The starting design is a 75-residue minibinder whose two helices, joined by a loop, lie along a largely helical target, a WXG100 family type VII secretion protein from Nocardioides.

Target sequence: MTVNLTHDSMRRAIAALAKASHQLAEDSARADLRVTAFLDSGWSGVAAERFDEAWQEWKTAAEQVQDGLTSMSELVKAAHADLVHQDDESQRRLDSLAQRLVDRLG

Starting design: DELKEIKKELKKLKKQQEKIEEILKELKDLSKSFPDFSPVFQKELDELSDELSPLYKPLKKIYEAIKELEEEEES

The binder's first helix runs from the target's Phe38 past Arg34 and Arg30 toward Leu17. Its second helix returns along the target's Leu75, Met72 and Val65 to the aromatic residues Trp58, Trp55 and Phe51. Leucines and isoleucines supply much of the contact, with salt bridges alongside. All structures and binding effects here are computed, and would need confirming by experiment.

## Round 1: E9V, E51R and I62V

The calculation strongly disfavors these replacements, and the variant has no reliable pose. In the starting design, Glu9 forms salt bridges with the target's Arg30 and Arg34, Glu51 touches its Gln64, and Ile62 sits among its aromatic rings. Removing an acid that faces arginines is a plausible cost, though the combination hides each replacement's share. The start remains the working design.

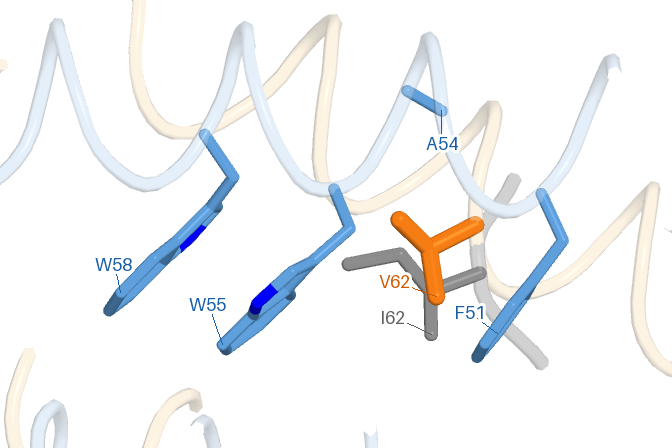
I62V beside the target's Phe51, Ala54, Trp55 and Trp58, with the old side chain gray, the new one orange and target residues blue. Dashes in these pictures mark polar contacts in a single prediction; the text counts only contacts that most of the models share.

## Round 2: I20V, E44D and L48E

This variant ranks far lower and is discarded. It cannot be placed confidently, so only the old contacts offer clues. Binder Ile20 meets the target's Leu69 and Glu44 its Leu75, and both replacements shorten the reach. Binder Leu48 covers the target's Val65, Gly68 and Leu69, a nonpolar patch where glutamate would probably shed water without finding a compensating charge.

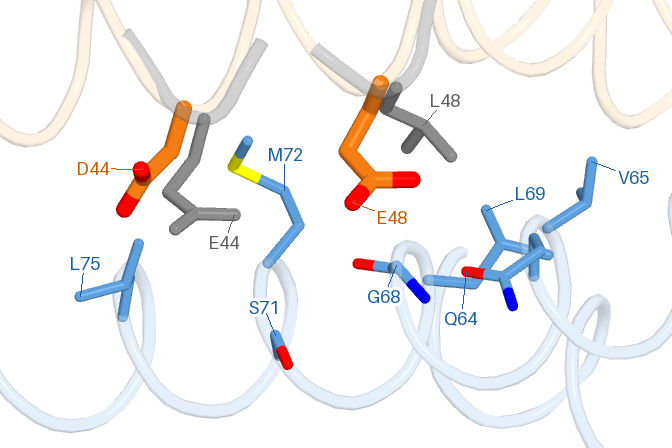
L48E and E44D, laid onto the earlier design's pose, near the target's Val65, Gly68, Leu69 and Leu75.

## Round 3: L10Y and F34M

The pair is predicted to bind more weakly and is not kept. Binder Leu10 grazes the target's Trp55, whereas tyrosine makes no consistent contact. In the loop, Phe34 only brushes the target's Leu94, while methionine rests on its Thr6 and Met10. Binder Leu52 also loses the target's Val65. New contacts in one place evidently do not guarantee a better complex.

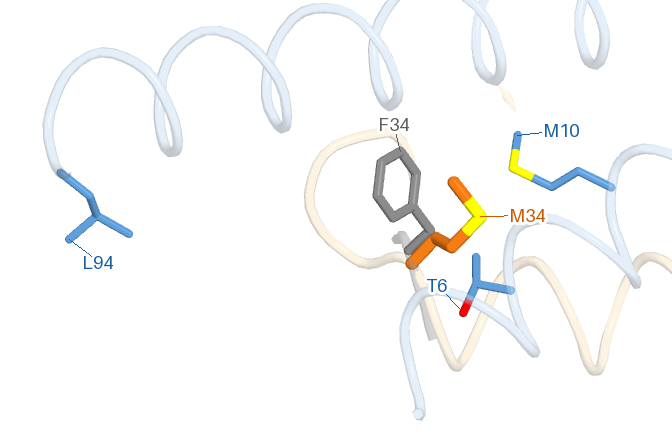
F34M with the target's Thr6, Met10 and Leu94.

## Round 4: Q16K, I20L and L69V

The modelled interface deteriorates sharply, leaving no trustworthy pose, and the working design stands. Binder Gln16 lies against the target's Gln23 and Leu24, where lysine would add a charge. I20L changes the branching opposite the target's Leu69. The binder's own Leu69 reaches the target's Phe38, Ala47, Ala48 and Phe51, a span valine may be too short to cover. Any of these could contribute.

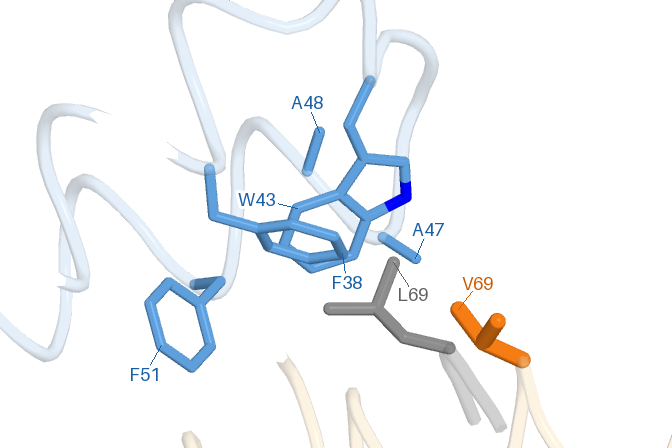
L69V with the target's Phe38, Trp43, Ala47, Ala48 and Phe51.

## Round 5: A65M

This replacement is predicted to stabilize the complex, and it joins the working design. Like the alanine before it, binder Met65 contacts the target's Arg50 and Phe51. Its longer, flexible side chain probably covers more of the arginine's stem and the aromatic ring. Other contacts shift too: binder Phe34 gains the target's Met10, while binder Ile6, Leu52 and Leu69 lose the target's Phe51, Val65 and Ala47, respectively.

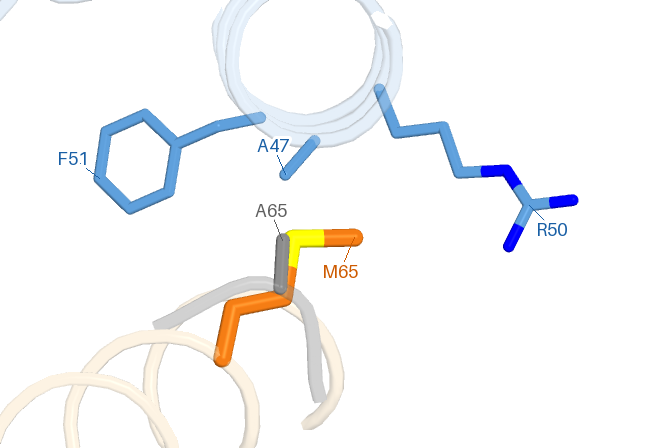
A65M with the target's Ala47, Arg50 and Phe51.

## Round 6: L13M and F37Y

Much weaker binding is predicted, so neither replacement is carried forward. Binder Met13 keeps leucine's contacts with the target's Asp27, Trp55 and Trp58 and adds Ala31. In the loop, Phe37 lies on the target's Met10 and Ala79, but tyrosine instead hydrogen bonds to its Asp82. These contacts do not explain so large a drop.

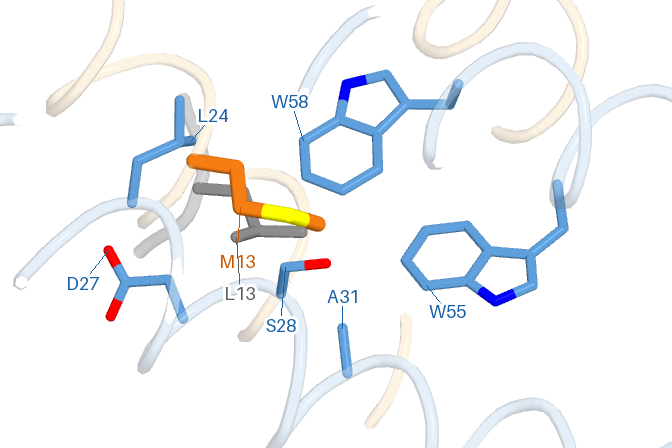
L13M with the target's Asp27, Ala31, Trp55 and Trp58.

## Round 7: L55V

Valine ranks lower, and leucine stays. Binder Leu55 spans the target's Trp58, Ala61 and Ala62, while valine no longer reaches Ala62. The hydrogen bond from binder Gln17 to the target's Trp58 also disappears. Alanines leave a shallow hollow on a helix, and leucine's length seems to fill this one better.

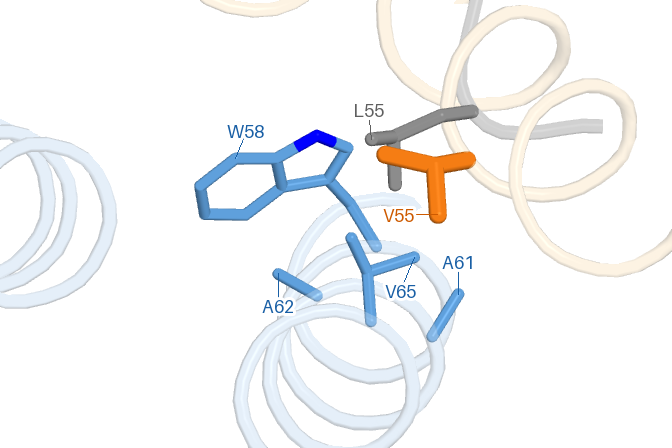
L55V with the target's Trp58, Ala61, Ala62 and Val65.

## Round 8: I6D

The calculation heavily disfavors this replacement, which yields no dependable pose and is dropped. Binder Ile6 nestles against the target's Arg34, Val35 and Phe38. An acid near arginine might look attractive, but the rest of this site is nonpolar. Aspartate likely sacrifices hydrophobic packing and is costly to bury, and it is also a poorer helix former.

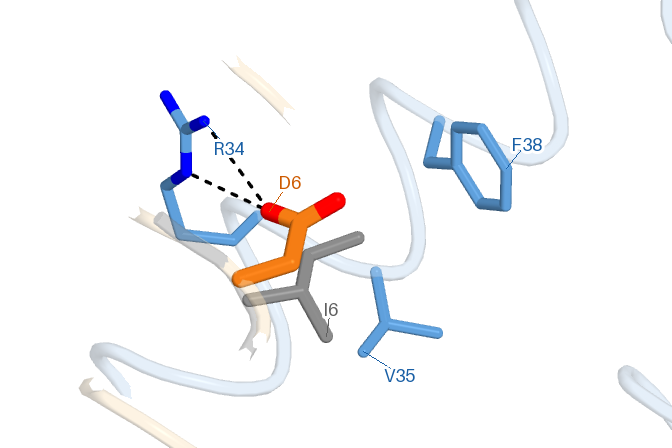
I6D with the target's Arg34, Val35 and Phe38.

## Round 9: L48K and E51S

Together these are predicted to destabilize the complex, and they are set aside. Binder Lys48 keeps the target's Gly68 and touches Met72, but gives up Val65 and Leu69. Binder Ser51 loses glutamate's contact with the target's Gln64 and only skims Val65. Elsewhere, binder Leu52 regains the target's Val65, while the loop loses some packing. With round 2, this suggests that position 48 suits neither charge, although neither test isolates it.

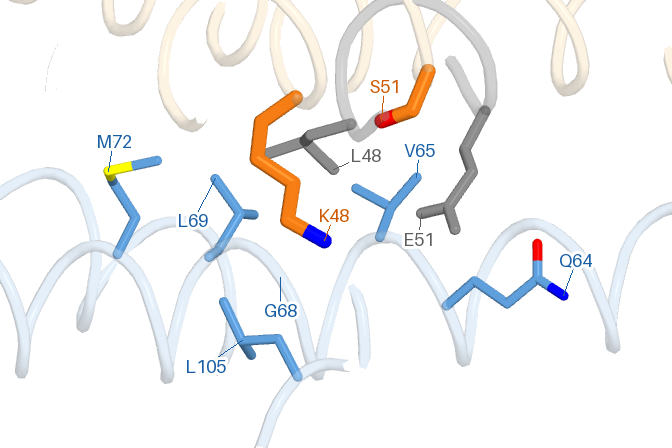
L48K and E51S with the target's Gln64, Val65, Gly68, Leu69 and Met72.

## Round 10: E5S and L69F

The variant ranks well below the working design, which is retained. Binder Glu5 forms a salt bridge with the target's Arg34, and serine offers only a hydrogen bond. Binder Leu69 touches the target's Phe38 and Trp43, while phenylalanine keeps only Trp43. The lost charge pair, a poorly fitting ring or both could be responsible.

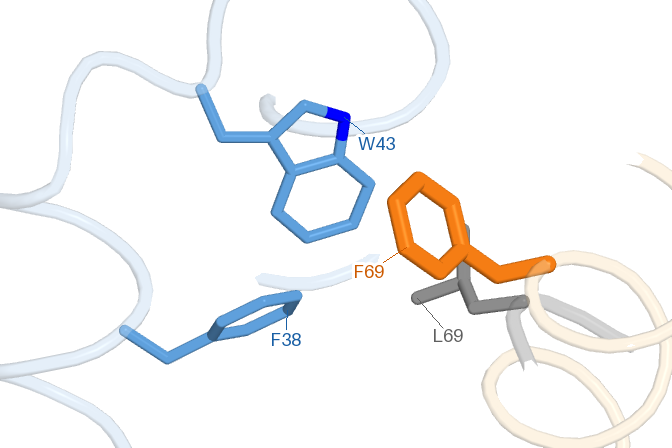
L69F with the target's Phe38 and Trp43.

## Round 11: E44Q

Predicted binding is essentially unchanged, and the working design keeps Glu44. Glutamine rests on the target's Leu75 just as glutamate does, and binder Leu52 picks up the target's Val65. The two side chains share a nonpolar stem, which apparently matters more here than the charge at the tip.

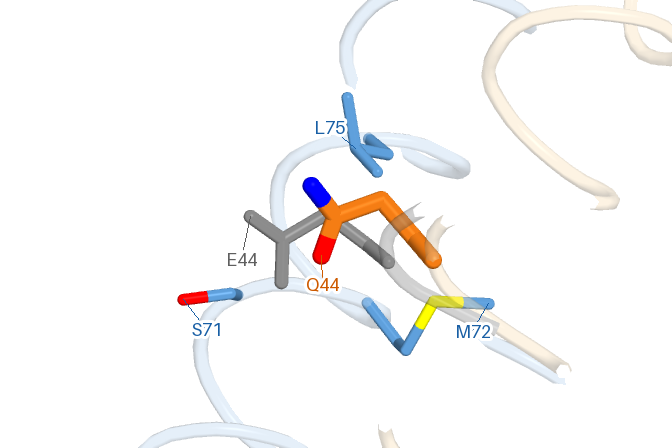
E44Q with the target's Ser71, Met72 and Leu75.

## Round 12: Q16M and I62V

The modelled interface improves, and both replacements enter the working design. Binder Gln16 touches the target's Leu24 and hydrogen bonds to the backbone of its Ala20. Methionine trades that bond for packing against Ala20, Gln23 and Leu24, which may suit this largely nonpolar spot. Binder Val62 preserves isoleucine's contacts with the target's Phe51, Ala54 and Trp55. Binder Leu10, Leu13 and Leu52 also gain the target's Trp55, Ala31 and Val65, respectively.

The credit cannot be divided. I62V also appears in round 1, showing that a poorly ranked combination can contain an acceptable replacement.

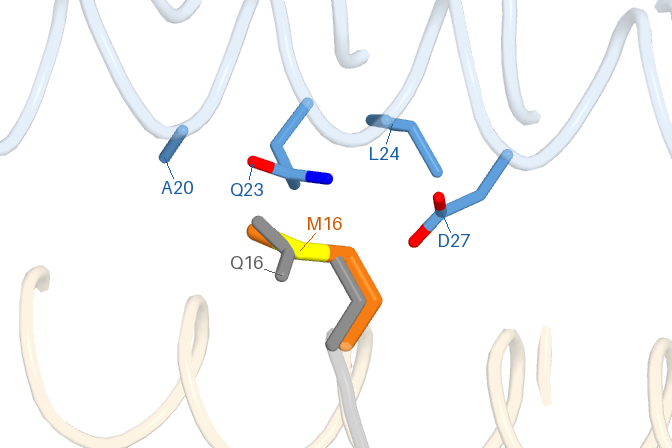
Q16M with the target's Ala20, Gln23, Leu24 and Asp27.

## Round 13: K12I, F37K and P58K

This combination is predicted to bind more tightly and becomes the working design. Binder Lys12 sits close to the target's Arg30, and isoleucine removes that like-charge pairing while resting against the target's Asp27. Binder Lys37 abandons phenylalanine's contacts, but nearby Phe34 gains the target's Val76 and Ala79, even as it loses Thr6. Binder Lys58 contacts the target's Glu57 and Trp58, as proline does.

Relief of repulsion and removal of a proline from within a helix are both plausible benefits, but neither is tested alone.

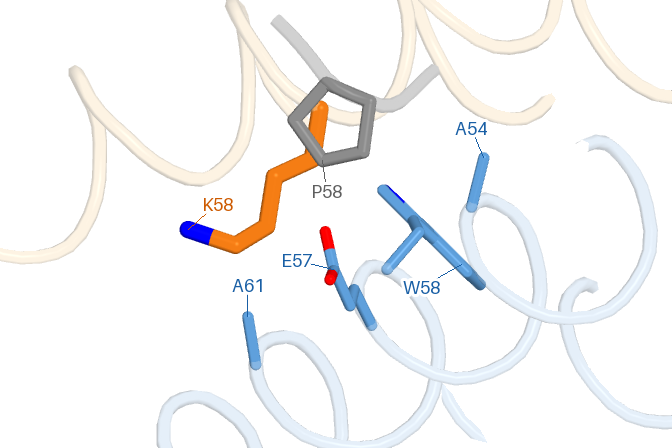
P58K with the target's Ala54, Glu57, Trp58 and Ala61.

## Round 14: L3V

The calculation shows no clear preference, so Leu3 remains. Either binder side chain touches the target's Phe38, suggesting that this position near the helix end tolerates a smaller hydrophobic residue. Binder Asp36 also moves away from the target's similarly charged Asp82, with no evident net benefit.

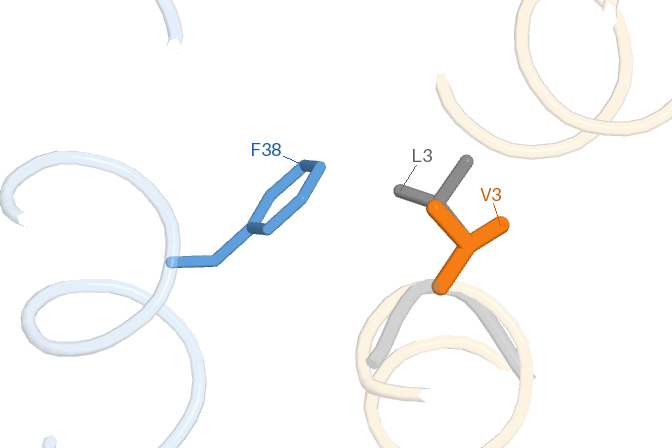
L3V with the target's Phe38.

## Round 15: L13F, E51K and L52F

These replacements are predicted to destabilize the complex substantially, and none is adopted. Binder Phe13 adds the target's Leu24, Ser28 and Ala31 but loses Trp55. Binder Lys51 settles against the target's Gln64, Phe52 keeps its Val65, and Lys37 gains a salt bridge to its Asp82. Meanwhile, binder Leu10, Met16 and Ile20 lose the target's Trp55, Ala20 and Leu24, respectively. The added bulk may disturb the first helix's fit.

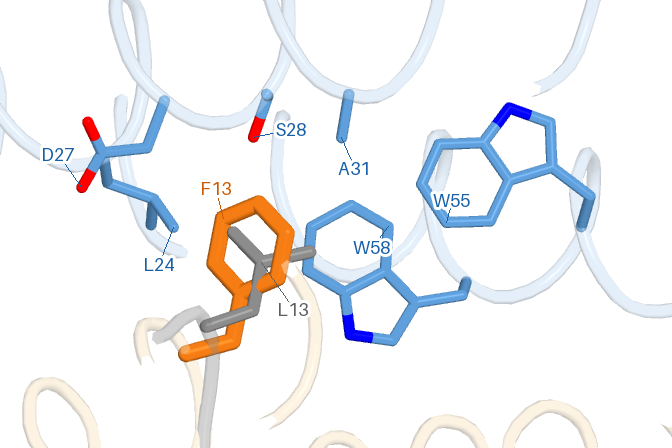
L13F with the target's Leu24, Asp27, Ser28, Ala31, Trp55 and Trp58.

## Round 16: I20R, L55Y and M65F

The variant ranks far lower, has no credible pose and is not kept. Arginine brings a charge to where binder Ile20 meets the target's Leu24 and Leu69. Rigid rings take the places of binder Leu55, beside the target's Trp58, and Met65, beside its Phe51. Charge burial and crowding are reasonable suspects, but cannot be separated.

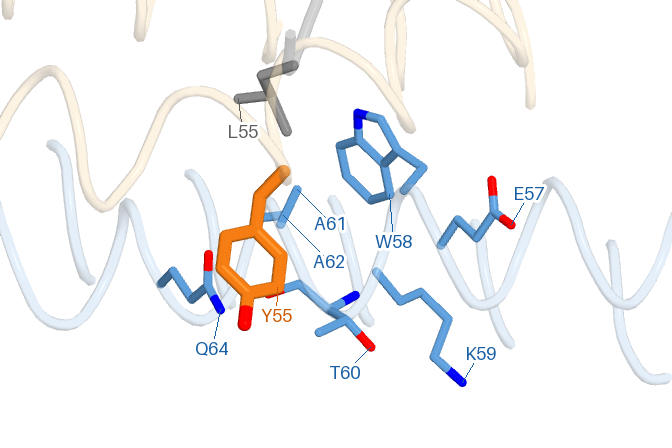
L55Y, laid onto the earlier design's pose, near the target's Trp58, Ala61 and Ala62.

## The resulting design

The best design is the one from round 13, carrying K12I, Q16M, F37K, P58K, I62V and A65M. It ranks far higher than the start, and its interface is predicted with confidence.

Final design: DELKEIKKELKILKKMQEKIEEILKELKDLSKSFPDKSPVFQKELDELSDELSPLYKKLKKVYEMIKELEEEEES

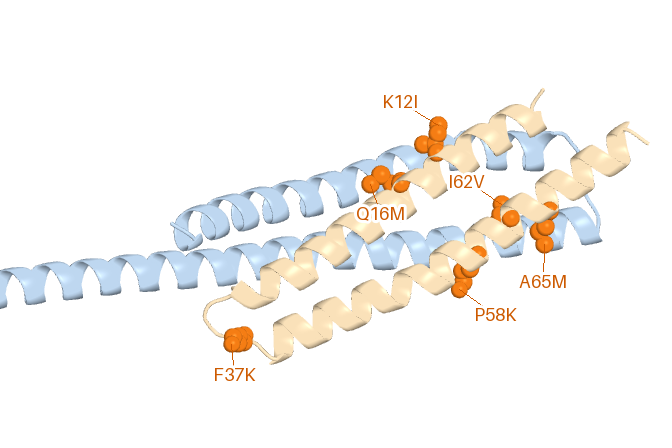
The whole final complex, with the target pale blue, the binder pale orange and side chains that differ from the start as orange spheres.

## What the target wants

The predictions favor aliphatic side chains fitted to the target's nonpolar stripe. Single replacements give the clearest evidence: isoleucine over aspartate at binder position 6, leucine over valine at 55, and methionine over alanine at 65. Combined replacements more tentatively support binder Leu13 against the target's tryptophans, Ile20 and Leu48 around its Leu69, and the binder's Leu69 by its Phe38 and Trp43.

Along the edge, the preferred designs keep binder Glu5 and Glu9 facing the target's arginines. The gains made in combination bring nonpolar residues to binder positions 12 and 16, lysines to 37 and 58, and valine to 62. Binder positions 3 and 44 tolerate the conservative changes tried.

The calculations argue against putting charges into the hydrophobic contacts at binder positions 6, 20 and 48, or shortening Leu55. Every combination that adds an aromatic ring at binder position 13, 55, 65 or 69 also ranks far lower, so the predictions favor well-fitting aliphatic side chains there over sheer bulk.